User: What surface does my minibinder cover on this Mycobacterium AB hydrolase-1 domain-containing protein?

Target: MADEIHFVEAHALRFAYLEDGSGPLVLSLHGFPDTPHTWDDLRPRLAAQGYRAVSPYMRGYHPSAIPAGDADQETLAGDPLALIEALGAREAVVIGHDWGASAAYGAAALGPDRVKKLFVVGIPHPAALKPTLKKLWGVRHFATYKLPGAAKRFARNDFAALPAI

Starting binder: MKVEKFKGTFSLYDVLLDALLLSPEEEELIKQGEPVYKEYDAGDEIYDVVAVKDEHGRIVVFIAEFPNQ

Predicted structure:
């Protein structure tokens, strides 16, 4: 029953989502290309800690609605805020990976009273790079052939770099 | 900045849960403006965690994964 798909209307769209547990809301946002199943191992662990863990199919991912045209950054940032309200919560912890990190970050900026804590996954903070030459070496190597430029864009430009991810 | 290093067997989800369940002492440091840094050496992968206070007084946690050389 943990993989039962639920539906809610939010931000003028129908969103599908996976849910485990009850309690304070934790909203986990997948990236591109991905599905909410990327959080399947996390949701039960959050539930065991007394959280209500929700992973939506993001805008444009069946069985969530697939609206015509591209969504702008403000629309994507509004989706997590609308979902928090539609799910009956005043606030939530928001976790975002990849493009979901962009939506999470935007939501935290647009509706600061709705986002209790923010987790940005997959993009290092510059402060994490300073304490060790090993990490600097590893990031340089990683940026050379796997994810060139994403971390540099985030480090140079907090909000504007997120749309390019 | 508080710095901790761990070595063991853990996944990204273990790291996420640990960062979600910051101790009251860690949360207080962050609220006072002092970053918390953790490094998880899982063998094939290293996970870096940086927890900071943002301009709204909220805790923001950055988590990154690198291949371990």
């Amino acid at each position: 029953m943990a993989d039962e798909i639920h539906f809610v209307e939010a931000h003028a769209l129908r969103f599908a989502y996976l849910e485990d547990g009850s309690g304070p809301l934790v909203l986990s946002l997948h990236g591109f290309p991905d599905t909410p199943h990327t959080w399947d191992d996390l949701r039960p662990r959050l539930a065991a800690q007394g959280y209500r863990a929700v992973s939506p199919y993001m805008r444009g991912y069946h069985p969530s609605a697939i609206p015509a045209g591209d969504a702008d950054q403000e629309t994507l940032a509004g989706d997590p805020l609308a979902l928090i309200e539609a799910l009956g919560a005043r606030e939530a912890v928001v976790i975002g990976h990849d493009w979901g990190a962009s939506a999470a970050y935007g939501a935290a900026a647009l509706g600061p009273d709705r986002v209790k804590k923010l987790f940005v996954v997959g993009i290092p903070h510059p402060a994490a790079l300073k304490p060790t030459l090993k990490k600097l070496w590893g990031v340089r190597h990683f940026a050379t052939y796997k994810l060139p430029g994403a971390a540099k864009r985030f480090a140079r430009n907090d909000f504007a770099a997120l749309p390019a991810i | 900045m508080k710095v901790e290093k761990f070595k063991g067997t853990f996944s990204l989800y273990d790291v996420l849960l640990d960062a979600l369940l910051l101790s009251p002492e860690e949360e207080e440091l962050i609220k006072q403006g002092e970053p918390v840094y953790k490094e998880y050496d899982a063998g094939d992968e290293i996970y870096d965690v940086v927890a900071v206070k943002d301009e709204h007084g909220r805790i923001v946690v950055f988590i990154a994964e690198f291949p371990n050389q």

Model: It covers a strand edge and the neighbouring hydrophobic patch. The binder's fourth strand pairs with the backbone of target Leu118, Val120 and Gly122, while its first helix lies against target Leu42, Phe119 and Val121. All structures and binding effects here come from computation, not measurement.

User: What do L16A and I63K do?

Model: The modelled interface deteriorates sharply. Binder Leu16, in the first helix, rests on target Leu42 and Phe119, and binder Ile63 pairs with the target strand. The mutant cannot be placed reliably. Lost packing or a buried charge could be responsible.

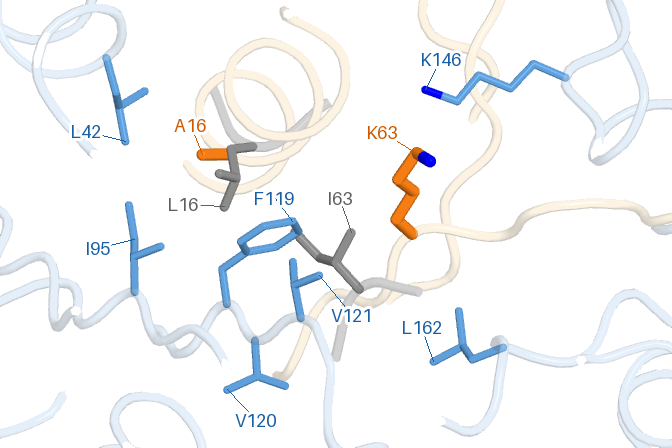
I63K and L16A near target Leu42, Phe119 and Val120, with old side chains gray, new ones orange and target residues blue. Each close-up shows one of several predicted models, with close polar atoms joined by dashes; a bond that most other predictions lack is treated as absent in the text.

User: What about E27P with A64V?

Model: The modelled interface deteriorates. Proline removes the second helix's salt bridge to target Lys117 and may distort that helix. Binder Val64 touches target Pro124 as alanine did, though neither mutation is tested alone.

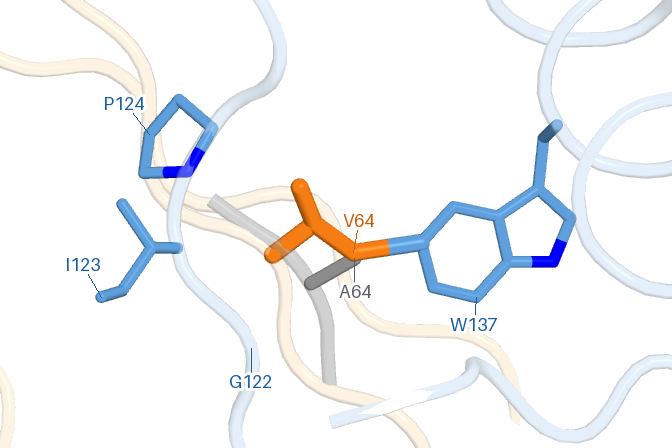
A64V beside target Ile123 and Pro124.

User: And Y37W with Q69L?

Model: The modelled interface holds level. On the binder's second strand, tryptophan keeps tyrosine's contact with target Ala128 and also reaches Ala127, without evident benefit. The binder's last residue makes no lasting contact either way.

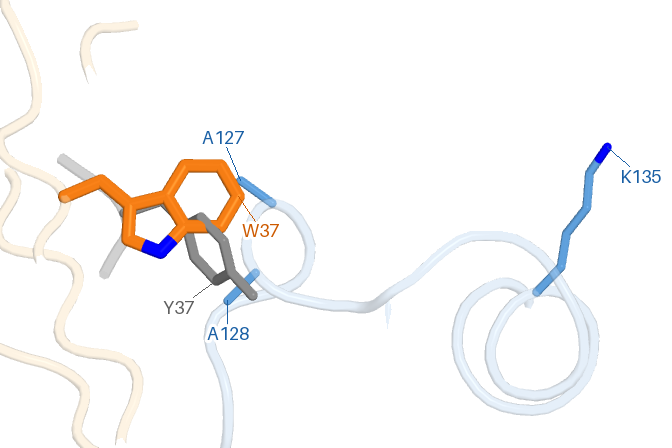
Y37W near target Ala127 and Ala128.

User: How does L16F fare?

Model: It makes the modelled interface deteriorate greatly. Leucine's packing against target Leu42 and Phe119 gives way to an uncertain binding position. A rigid aromatic ring is probably too bulky here.

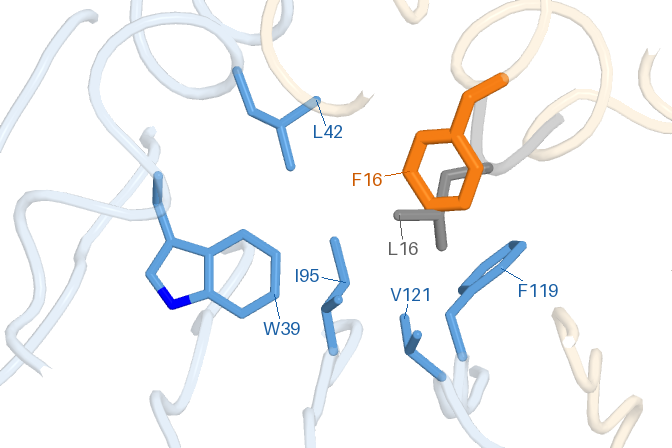
L16F among target Leu42, Ile95 and Phe119.

User: What happens with L20K?

Model: The modelled interface deteriorates. Like leucine, this first-helix lysine lies against target Tyr51, Val93 and Phe119, and it adds a hydrogen bond to Tyr51. However, its charge sits near target Lys117, suggesting repulsion. The binder also shifts, and its Arg58 loses contact with that lysine and a hydrogen bond to target Val115.

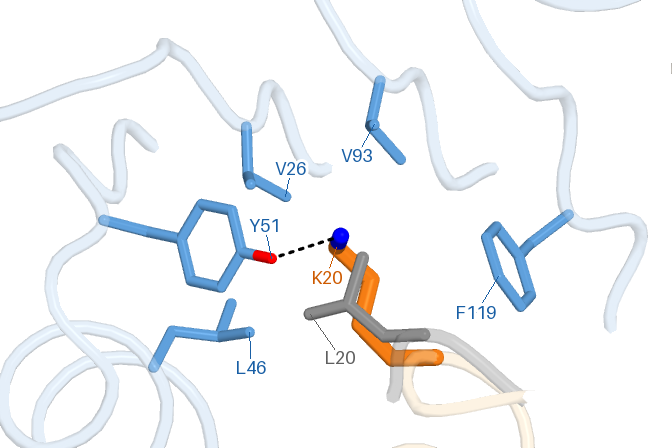
L20K beside target Tyr51, Val93 and Phe119.

User: And L17A with I63L?

Model: Here the modelled interface deteriorates. Binder Leu17 only grazes target Arg45 and Leu46, whereas alanine meets Arg45 and makes a backbone hydrogen bond to target Gln49. Binder Leu63 preserves strand pairing, but contacts elsewhere with target Tyr51 and Pro112 disappear. Either mutation could drive this repositioning.

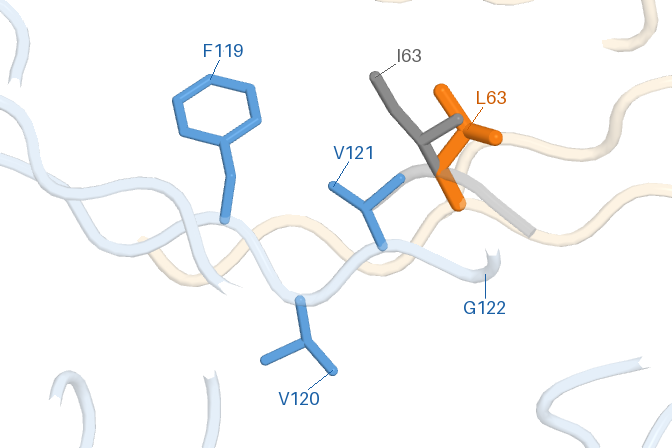
I63L beside target Val120, Val121 and Gly122.

User: What of A64Y with Q69K?

Model: The modelled interface is about as good as before. On the binder's fourth strand, tyrosine retains alanine's contact with target Pro124 and adds His125. Binder Glu65 gains backbone pairing with target Gly122, while binder Lys69 stays free. Extra contacts need not make a better design.

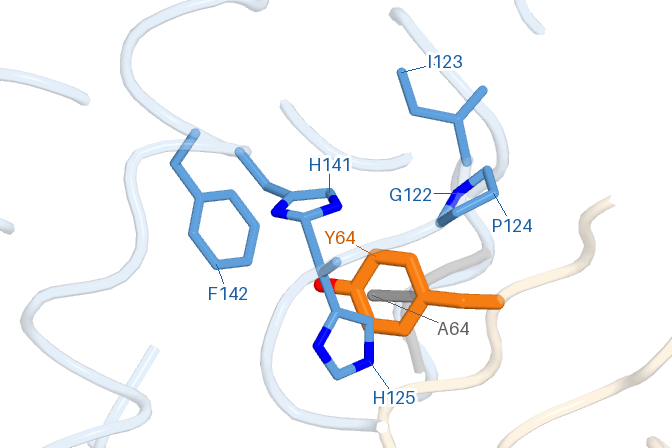
A64Y near target Pro124 and His125.

User: How about Y13F and F66V?

Model: They leave the modelled interface essentially level. Without its hydroxyl, binder residue 13 loses a hydrogen bond to the target's Thr38 backbone, but still meets Asp41 and Leu42 and adds Trp39. Binder residue 66 gives up glancing contacts with target Pro124 and Leu129. Neither loss appears critical.

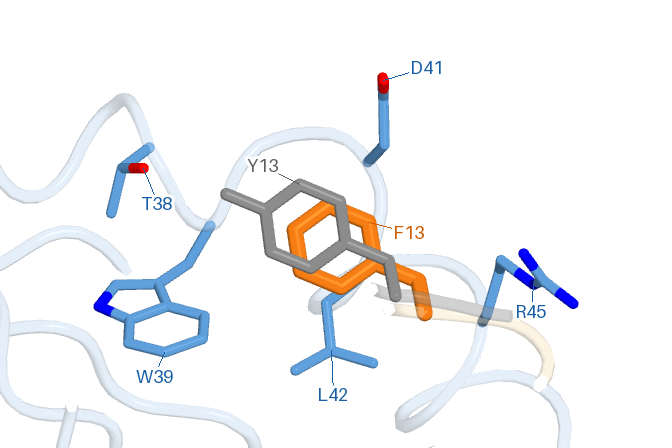
Y13F near target Thr38, Trp39, Asp41 and Leu42.

User: And I63V alone?

Model: The modelled interface neither improves nor deteriorates appreciably. Valine maintains backbone bonds to target Val120 and Gly122 and touches Val121. Like isoleucine, it branches at the beta carbon, which generally suits strands.

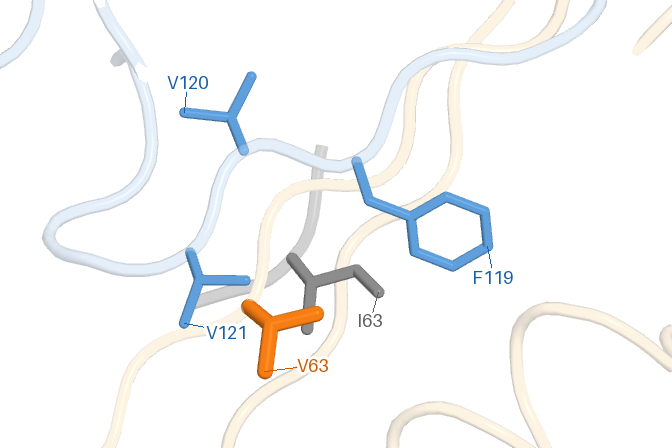
I63V beside target Phe119, Val120 and Val121.

User: What does L16Y do?

Model: The modelled interface deteriorates severely. With tyrosine replacing the leucine against target Leu42 and Phe119, no dependable arrangement emerges. This hydrophobic site seems to tolerate aromatic bulk as poorly as it did with phenylalanine.

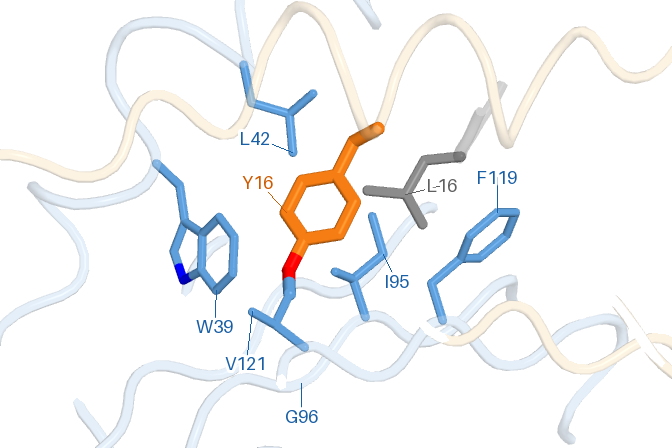
L16Y among target Leu42, Ile95 and Phe119.

User: What about V50K with E65Y?

Model: The modelled interface improves, and this design replaces the starting one as the incumbent. Binder Glu65 had no stable partner, but tyrosine at this fourth-strand position hydrogen-bonds to target His97 and rests on Gly122. On the binder's third strand, Lys50 gives up valine's contacts with target His125 and Ala128, while binder Asp48 reaches target Phe159. The tyrosine plausibly adds an anchor, but the mutations' effects cannot be separated. Both carry forward.

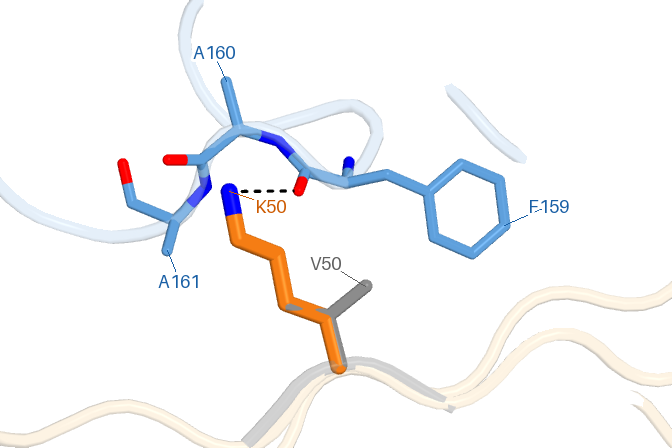
V50K near target Phe159, Ala160 and Ala161, with the old binder overlaid on the new pose.

User: How does L16M fare on that incumbent?

Model: The modelled interface deteriorates markedly. The incumbent's Leu16 sits against target Ile95 and Phe119. Methionine keeps Ile95 but trades Phe119 for target Trp39 and Val121. Since even this similarly sized replacement suffers, leucine's shape probably matters.

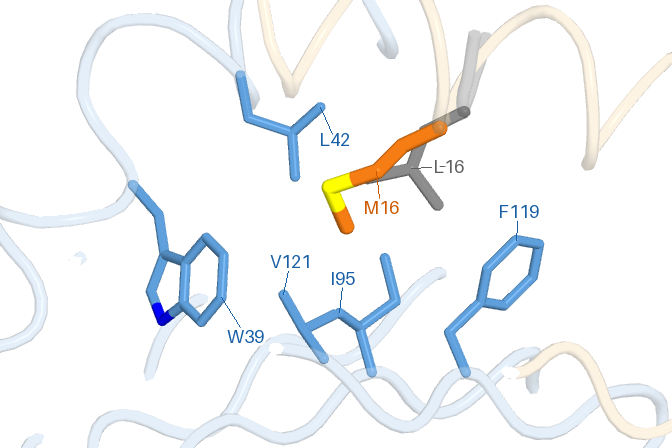
L16M among target Trp39, Ile95, Phe119 and Val121.

User: And K53R with I63L?

Model: A large deterioration of the modelled interface follows. Binder residue 53, on the third strand, loses a faint contact with target Ile165. Binder Leu63 keeps its backbone pairing, but the binder moves, separating its Leu12 from target Val121 and breaking its Tyr65 bond to target His97. Both designs containing I63L suffer, which casts suspicion on it without isolating it.

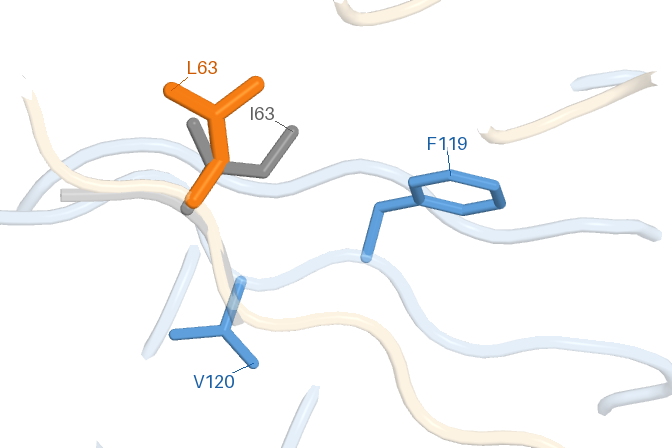
I63L beside target Phe119 and Val120.

User: What comes of V52L with Q69F?

Model: The modelled interface deteriorates. Neither binder position, on the third strand or at the chain's end, consistently touches the target before or after. Binder Asp48 leaves target Phe159, but the contacts offer no clear explanation.

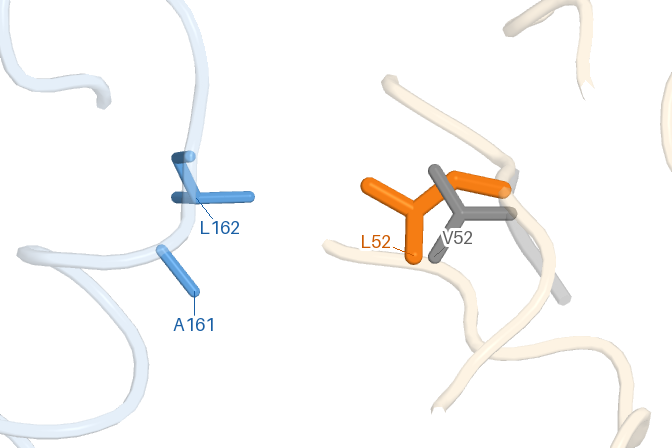
V52L near target Ala161 and Leu162.

User: And L12F?

Model: With this mutation the modelled interface deteriorates steeply. Phenylalanine in the first helix meets target Val121 as leucine did, yet the binder shifts and loses its hydrogen bond to target His97 and its contact with Phe159. The larger ring may push the binder out of position.

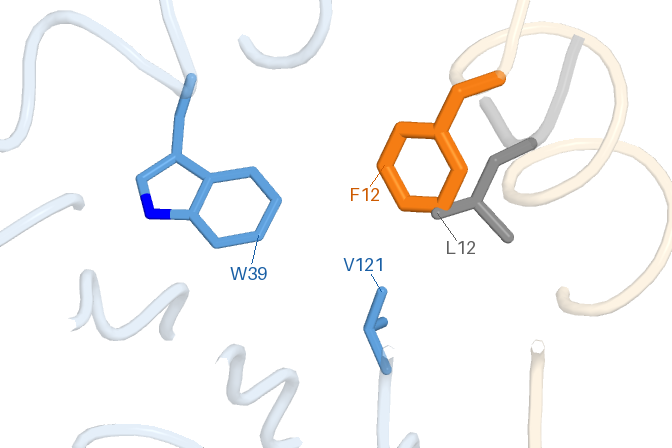
L12F beside target Trp39 and Val121.

User: What does Y13S do?

Model: The modelled interface improves, making this design the incumbent. Binder Tyr13 bonded to the target's Thr38 backbone and lay against Trp39, Asp41 and Leu42. Serine instead hydrogen-bonds to Asp41 and still touches Leu42, which binder Leu17 now reaches too. A small polar side chain may let the helix settle better. The contact with target Phe159 disappears here as well, so it seems dispensable.

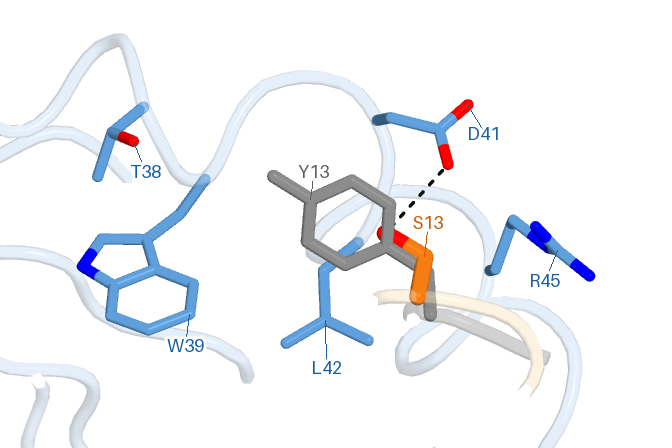
Y13S near target Thr38, Asp41 and Leu42.

User: Which design is best overall?

Model: The one carrying Y13S, V50K and E65Y. Its interface is confidently predicted and greatly improved over the start, and its Lys50 now rests against target Trp137.

Final binder: MKVEKFKGTFSLSDVLLDALLLSPEEEELIKQGEPVYKEYDAGDEIYDVKAVKDEHGRIVVFIAYFPNQ

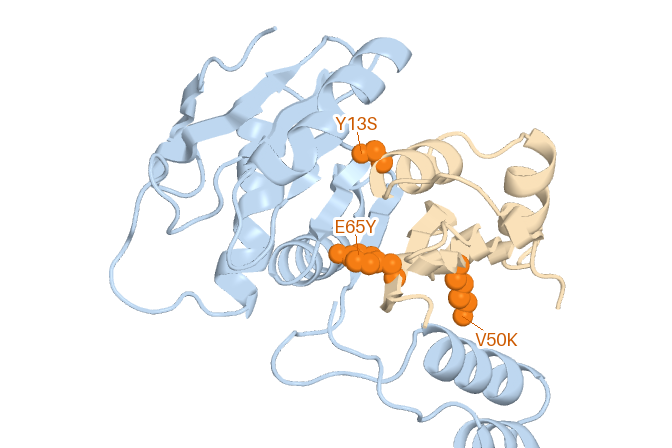
The final complex, with the target pale blue, the binder pale orange and the Y13S, V50K and E65Y side chains as orange spheres.

User: What does this target want from a binder?

Model: The predictions favor a strand, binder residues 59 to 63, paired with target Leu118, Val120 and Gly122, with isoleucine or valine at binder position 63. At one end, binder Arg58 bonds to the target backbone. At the other, binder Tyr65, introduced together with Lys50, reaches target His97.

On the binder's first helix, they favor leucines at 12, 16 and 20 over the hydrophobic patch, a small polar serine at 13 facing target Asp41, and an aspartate at 14, never varied, opposite target Arg45. They disfavor aromatics or methionine at binder position 16, phenylalanine at 12, and a positive charge at 20 beside target Lys117.